The surface covered by the binder, on a YybH family protein from Haloferacales, comprised a helix, neighboring strands and their loops, and mixed aromatic and aliphatic side chains with acidic ones. The binder was a nanobody of 126 residues, and both chains are numbered sequentially here, without an antibody scheme. All structures were predicted and all binding outcomes inferred from them, with nothing measured.

Target sequence: MTTIDTALQRRLDQVGDVLTSQDAERTGDLYTRDGQLMPPGSDFVRGREAVVDFWYGVVESGVETIDIETVEVEGHGSWAVRVGVATLADADGETLDRVKFIEVWKREDDEWRIHHDIWNSNEPTGQ

Starting nanobody: QVQLVESGGGLVQAGGSLRLSCAASGRSIGGFNMGWFRQAPGKEREIVGAIIRITGRIYYADSVRGRVTISRDYAQNTVYLQMNSLKPEDTAVYYCAANIKYSAKTGFRPENAEYWGQGTQVTVSS

Modelled complex:
């Protein structure tokens, strides 16, 4: 584990709230201009507009909160990698899914932004 | 402004197979939960199965599990329902639905879907 700067830590801490905010400007700003998601069961989601649409769809699907626990984070220069777990819950606080993920962070225009974001479910498939 | 158009319904003998299609326009099928409901005569509309967008998991109702498969074609913006080993009790109007909110307590309910197709009749003869 390495020490990370305060600006990165602040961005890491706000991810769950931003992704469920339904605020296109905040959500888009969390990602680099060419940022991409790699969701299970689909092709890449590329670029800020598509990324914003994806997270809008997540909230529309019933996800109220995304609670993130950082497992590790390591930074080097203008890059960082966060490994974590996230619990997705509905409006009643019931768990919808638990996922593990890797985020690749990059400084862009003096701001920490997610460049790659990949996850998969900890829950059994085929329900 | 999402439009959904189902096709592929018809008359089929028990034990047969049928593939339903749902062509979507206005928004990518990758952008929301999508799935299939059905309504048999005199019954309430019920879930058949749905794709959970965030994790890619596919939910199937117990009454059809093992006999149906939901799949997608992103290039054609179309969702499919492959039904095998059809039974007379599968006779119903089948509806494609989009932007379906999922709840852990109540599952997929018809009142929580925003967009609906017109429905396609499936009739399974004995």
């Amino acid at each position: 584990m390495t020490t990370i700067d305060t600006a990165l830590q602040r961005r890491l801490d706000q991810v769950g709230d931003v992704l469920t905010s339904q605020d296109a400007e905040r959500t888009g700003d969390l990602y680099t201009r060419d940022g991409q998601l790699m969701p299970p069961g689909s092709d890449f989601v590329r670029g800020r507009e598509a990324v914003v649409d994806f997270w809008y769809g997540v909230v529309e699907s019933g996800v109220e909160t995304i609670d993130i626990e950082t497992v590790e984070v390591e930074g080097h220069g203008s890059w960082a990698v966060r490994v974590g777990v996230a619990t997705l819950a509905d409006a009643d606080g019931e768990t919808l899914d638990r996922v593990k993920f890797i985020e690749v962070w990059k400084r862009e225009d003096d701001e920490w932004r997610i460049h790659h974001d990949i996850w998969n479910s900890n829950e059994p498939t085929g329900q | 402004q999402v439009q959904l158009v189902e096709s592929g319904g018809g008359l089929v003998q028990a034990g047969g197979s049928l593939r339903l299609s749902c062509a979507a326009s206005g928004r990518s099928i990758g952008g929301f939960n999508m799935g299939w409901f059905r309504q048999a005569p005199g019954k309430e509309r019920e879930i058949v199965g749905a794709i959970i967008r965030i994790t890619g998991r596919i939910y199937y109702a117990d009454s059809v599990r093992g006999r149906v498969t939901i799949s997608r074609d992103y290039a054609q913006n179309t969702v499919y329902l492959q039904m095998n080993s059809l039974k007379p009790e599968d006779t119903a109007v089948y509806y494609c639905a989009a932007n379906i909110k999922y709840s852990a307590k109540t599952g997929f309910r018809p009142e929580n879907a925003e967009y609906w197709g017109q429905g396609t009749q499936v009739t399974v003869s004995s």

In the starting model, binder Ile54 in CDR2 lay among target Phe54, Trp55, Val58, Leu88 and Trp119. Binder Arg27 and Arg57 formed salt bridges with target Glu60 and Asp97, respectively. Each candidate was made from the parent, the best design up to that point, and compared with it.

Modeling suggested that, upon N33G and I54D, the binder lost much of its affinity. In the parent, Asn33 of CDR1 had rested on target Ser61 and Ile54 in the hydrophobic cluster; the candidate could not be placed reliably. Burying a carboxylate there was a plausible cost, although the two substitutions were not separated.

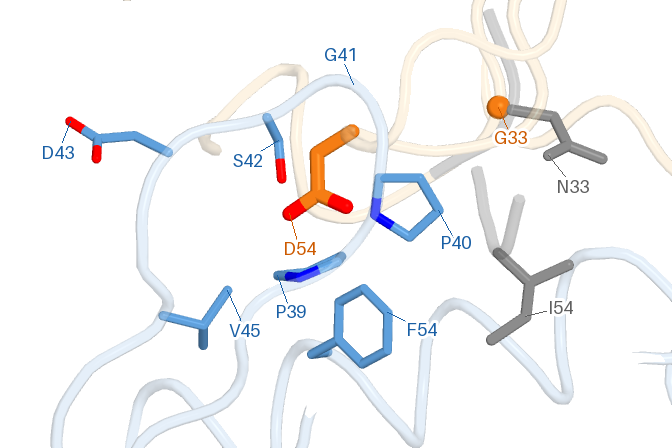
I54D and N33G laid onto the parent's pose near target Pro39, Ser42 and Phe54, with old side chains gray, new ones orange and target residues blue. Dashes in these pictures mark polar contacts in a single prediction; the discussion ignores those that don't recur across predictions.

The N33Y and G56P changes seemed to hurt predicted binding severely. Binder Asn33 had met target Ser61, and Gly56 of CDR2 had grazed target Pro40, but no dependable complex emerged afterward. Either the bulk of tyrosine or the backbone restriction of proline could have been responsible.

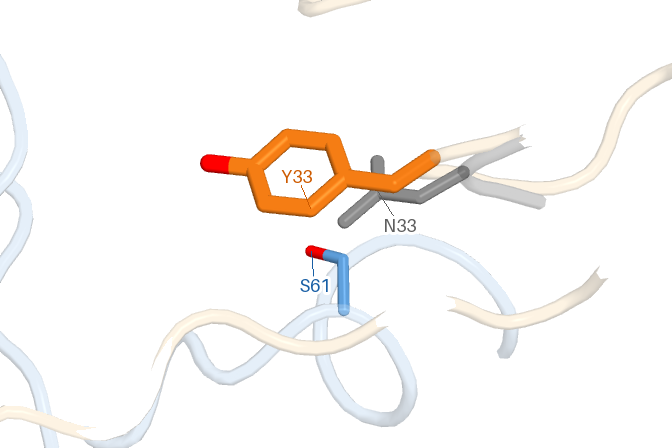
N33Y laid onto the parent's pose beside target Ser61.

The candidate carrying Y102N was predicted to fall far short of the parent. In CDR3, Tyr102 had shared a backbone hydrogen bond with target Ser61 and leaned on target Leu96. The new arrangement was uncertain, but since asparagine retains the backbone groups, the missing ring was the likelier cause.

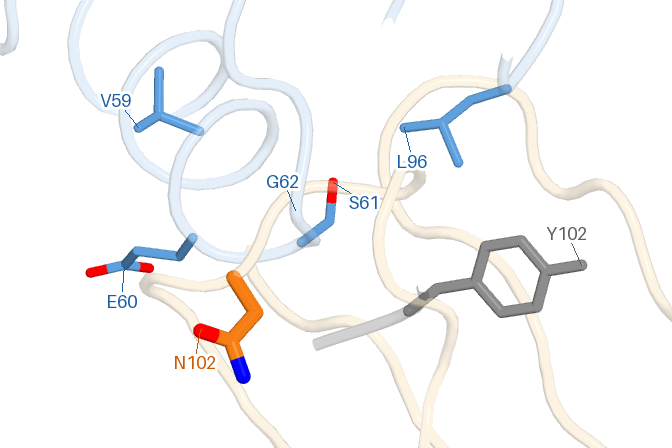
Y102N laid onto the parent's pose near target Ser61 and Leu96.

S103G likely disfavored complex formation in the model. Ser103 of CDR3 had only brushed target Asp90, and the candidate had no well-defined placement. So small a contact explained little, though glycine may have loosened the loop.

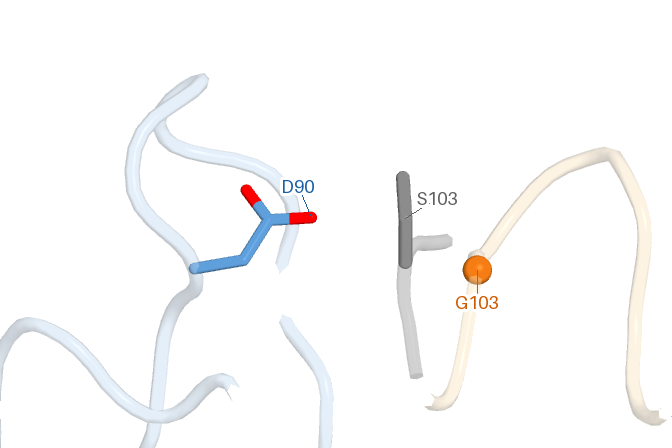
S103G beside target Asp90.

The computed interaction between the target and the G31E candidate was essentially unaffected. Gly31 of CDR1 had skimmed target Gly57, whereas glutamate found no lasting partner. Binder Arg53 gained a hydrogen bond to the backbone of target Phe54, perhaps offsetting the loss of the Arg27 salt bridge and of binder Ile54's contact with that phenylalanine. The substitution was not kept.

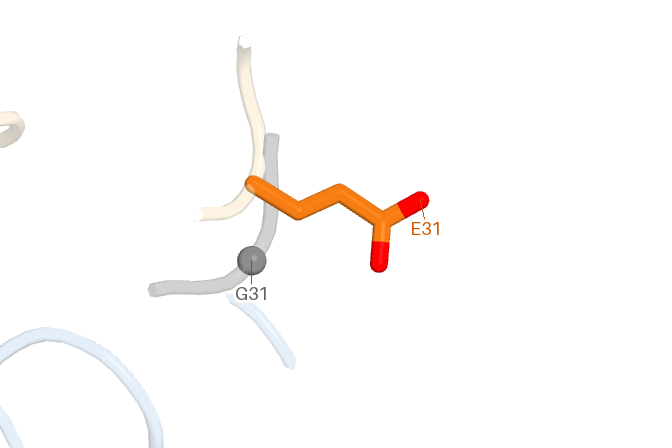
G31E, with no target residue close enough to draw.

By the model's reckoning, the R57D candidate was a far weaker binder than the parent. Arg57 of CDR2 had paired with target Asp97, and its replacement left no credible binding mode. Charge reversal probably turned attraction into repulsion.

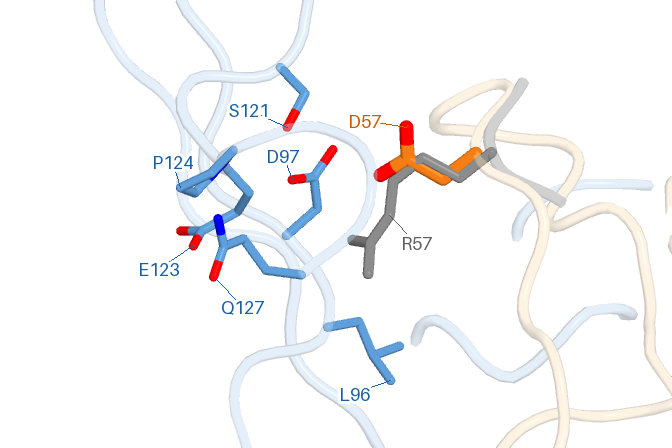
R57D near target Asp97, Ser121 and Glu123.

Modeling suggested that, with F32Y and E114K, the binder gained affinity. Neither position, in CDR1 and CDR3 respectively, touched the target consistently before or after. Target Glu60 exchanged its salt bridge with binder Arg27 for a hydrogen bond with binder Asn99. A more positive binder may have suited the acidic surface, but neither substitution could be credited alone. This candidate became the parent.

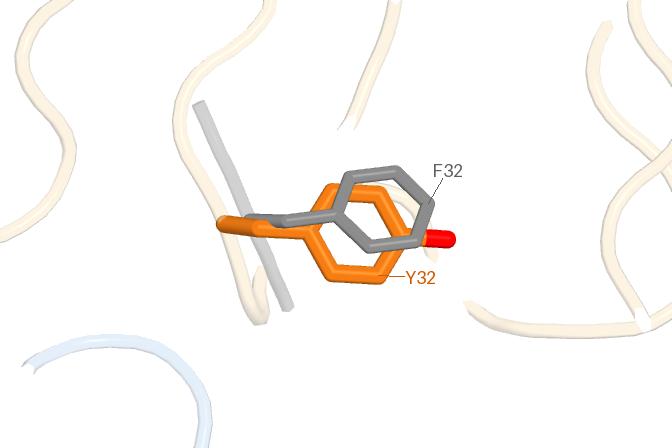
F32Y, with no target residue close enough to draw.

Together, G56F and A104D appeared to do great harm to predicted binding. Binder Gly56 had lain lightly against target Pro40, while Ala104 of CDR3 had touched target Glu94 and hydrogen-bonded through its backbone to target Asp90. No reliable complex remained, possibly because of crowding at 56 or a new acid between two others.

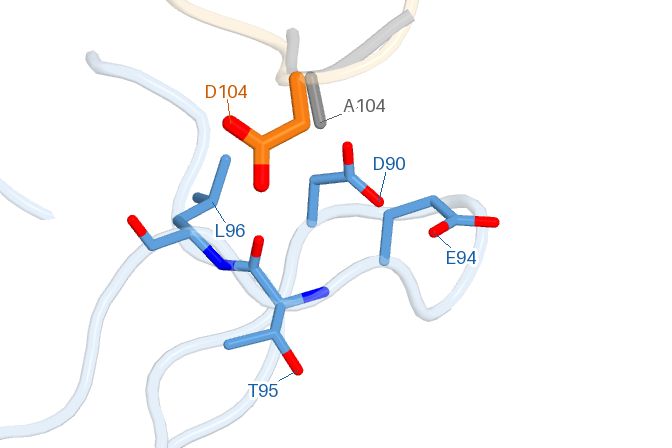
A104D laid onto the parent's pose near target Asp90 and Glu94.

Carrying R57Y, the binder greatly underperformed the parent in the prediction. Arginine had bridged to target Asp97 and lain against Glu123; tyrosine instead met target Thr125 and Gly126. Binder Thr55 also lost its hydrogen bond to Asp97. Taken with R57D, this suggested that the positive charge mattered in these parents.

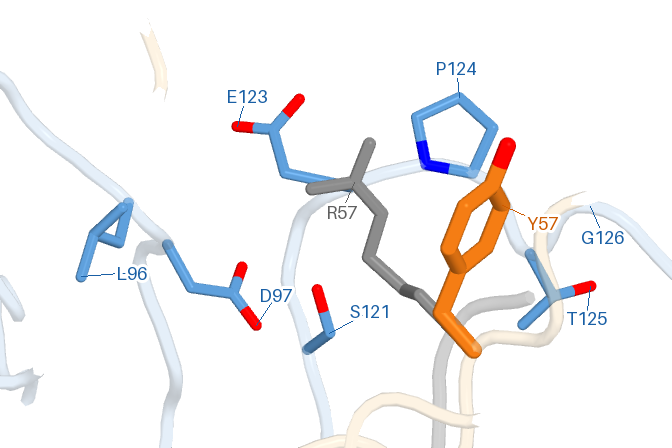
R57Y near target Asp97, Glu123, Thr125 and Gly126.

R53W with G56M was predicted to disfavor complex formation strongly. Arg53 of CDR2 had contacted target Pro39 and Phe54 and hydrogen-bonded to target Ser42, with binder Gly56 close to target Pro40. The candidate's position was unresolved. Added bulk beside this target loop may have interfered, from either substitution.

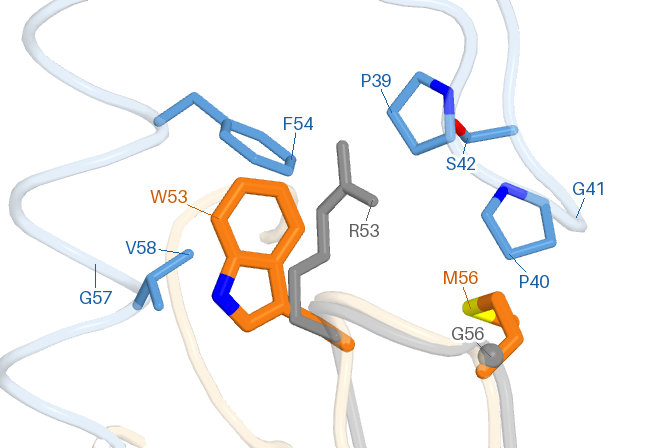
R53W and G56M near target Pro39, Pro40, Ser42 and Phe54.

With N33Y and I54F, the modeled interaction suffered greatly. Binder Tyr33 extended a faint contact with target Ser61 into packing on Gly57, Val58 and Ser61. The new phenylalanine kept the partners of isoleucine and added target Val99, while binder Arg53 left target Pro39. The contacts did not explain so large a loss, although the larger rings may have strained the fit.

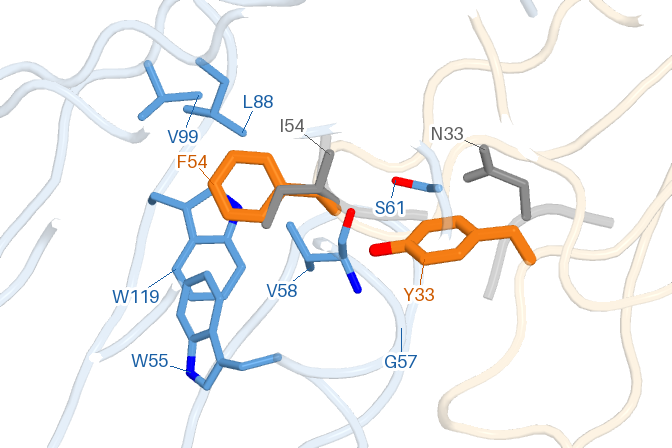
I54F and N33Y among target Trp55, Val58, Ser61, Val99 and Trp119.

By the model's estimate, the R53Y candidate was about as good a binder as the parent. Tyrosine gave up target Pro39 and Ser42, but stayed on target Phe54, hydrogen-bonded to its backbone and reached Gly57 and Val58 along the same helix. One set of contacts apparently compensated for the other, and the parent was retained.

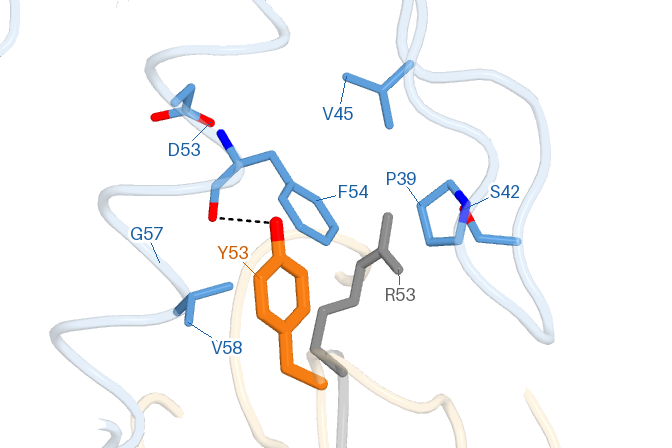
R53Y near target Pro39, Ser42, Phe54, Gly57 and Val58.

Modeling indicated that, upon G56L and Y102N, affinity dropped sharply. Binder Leu56 pressed on target Pro40 and Gly41, where glycine had made little contact, and binder Arg53 lost its bond to target Ser42. Binder Asn102 kept the backbone bond to target Ser61 but no longer reached Leu96. Y102N had been damaging alone, so the effect of leucine remained unknown.

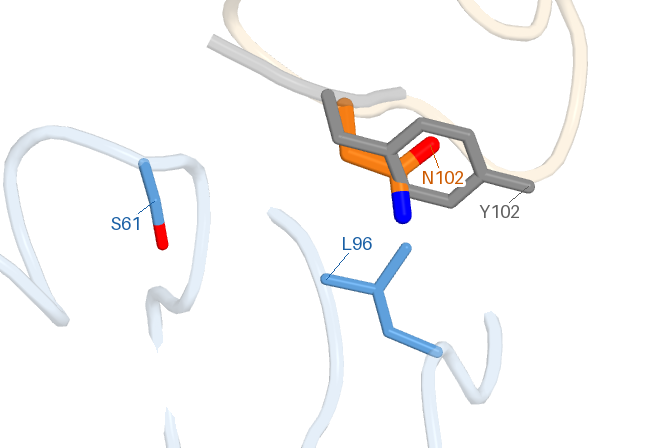
Y102N near target Ser61 and Leu96.

The I58L and N99G changes seemed to help predicted binding greatly. Position 58 in CDR2 remained marginal, at the target's C terminus, while Gly99 in CDR3 gave up the hydrogen bond to target Glu60. The gains appeared in CDR1: Gly31 bonded backbone to backbone with target Val58, Tyr32 settled on target Glu60, and the Asn33 backbone bonded to target Ser61. Removing a side chain may have let CDR1 approach the helix, but neither substitution was tested alone. Both were carried forward.

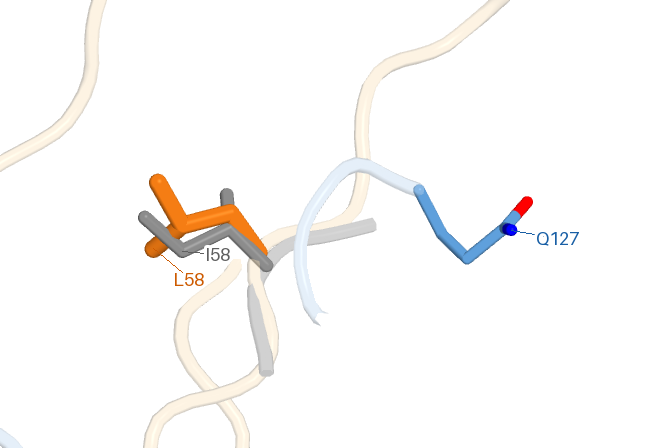
I58L beside target Gln127.

The candidate bearing Y32I was computed to bind far less well than this parent. Binder Tyr32 had covered target Gly57 and Glu60 and hydrogen-bonded to the latter, whereas isoleucine made no persistent contact. The backbone bonds of binder Gly31 and Asn33 also disappeared, although the Arg27 bridge to Glu60 returned. The tyrosine had probably come to hold CDR1 against the helix.

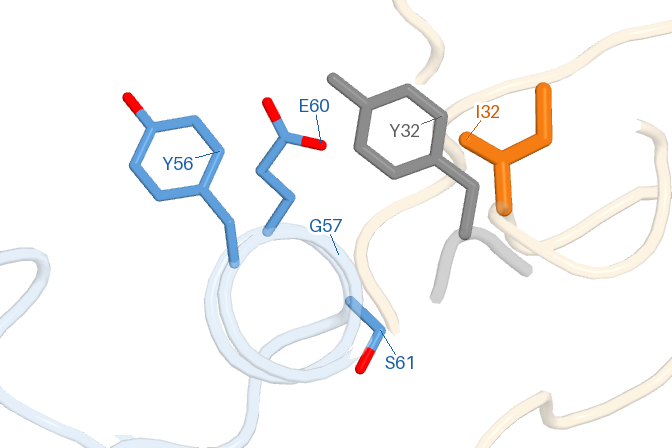
Y32I near target Tyr56, Gly57, Glu60 and Ser61.

G30I likely favored complex formation, according to the model. Where Gly30 of CDR1 had scarcely reached target Phe54, isoleucine nestled against target Val45, Asp53 and Phe54, presumably burying more nonpolar surface. Binder Lys101 gained a salt bridge to target Asp90, and binder Ser103 a hydrogen bond to target Glu94. Binder Thr55 and Arg57 lost their polar links to target Asp97, which were evidently dispensable in this setting. The substitution was kept.

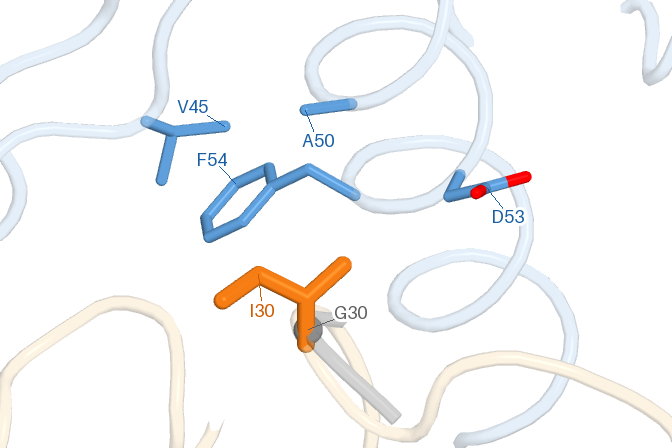
G30I among target Val45, Ala50, Asp53 and Phe54.

The predicted interaction between the target and the I100V candidate was practically unchanged. Both side chains at this CDR3 position only grazed target Ser61, so the missing carbon probably had little role. The parent stayed in place.

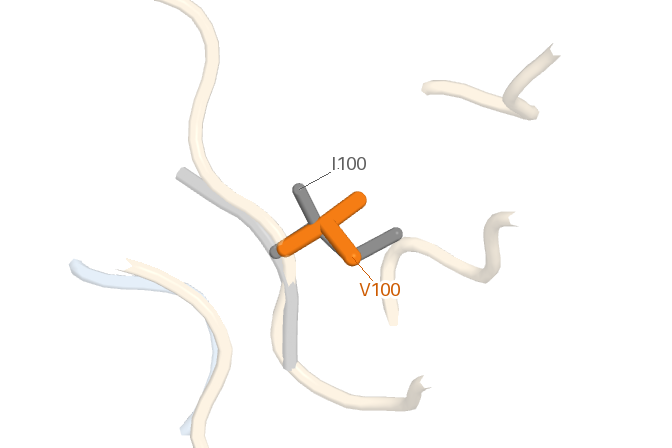
I100V, with no target residue close enough to draw.

The best design overall combined G30I, F32Y, I58L, N99G and E114K. It was predicted to bind far better than the starting nanobody, through a confidently modeled interface.

Final nanobody: QVQLVESGGGLVQAGGSLRLSCAASGRSIIGYNMGWFRQAPGKEREIVGAIIRITGRLYYADSVRGRVTISRDYAQNTVYLQMNSLKPEDTAVYYCAAGIKYSAKTGFRPENAKYWGQGTQVTVSS

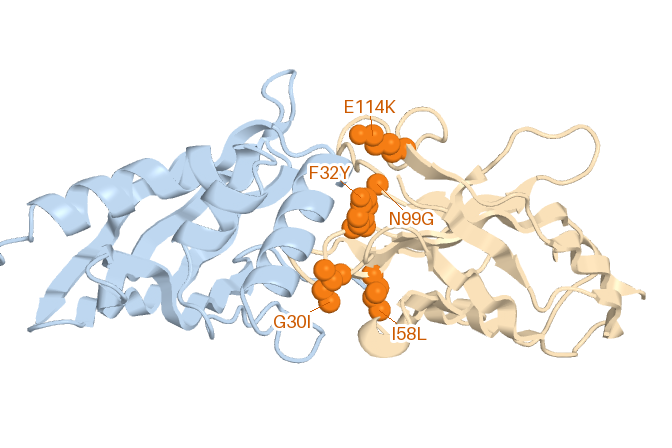
The whole final complex, with the target pale blue, the binder pale orange and side chains that differ from the start as orange spheres.

The predictions favored a binder with branched aliphatic side chains on the nonpolar patches: Ile54 in the cluster around target Trp55 and Trp119, and Ile30 against target Val45 and Phe54. They also favored CDR1 lying along the helix, with backbone bonds from positions 31 and 33 and Tyr32 on target Glu60, an arrangement that appeared when Gly99 and Leu58 entered together. Basic residues complemented the surrounding acids, with binder Arg27, Lys101 and Lys114 finally pairing with target Asp53, Asp90 and Glu60, respectively. Binder position 53 accepted arginine or tyrosine. Arg57 and Tyr102 were preferred to their tested replacements, although neither was a main contact at the end.

The predictions argued against exchanging the binder's tyrosines at 32 and 102 for the smaller residues tried, and against glycine at 103. With less certainty, because the substitutions came in pairs, they also disfavored acids at binder positions 54 and 104, aromatic rings at 33 and 54, and any of the tested replacements for Gly56.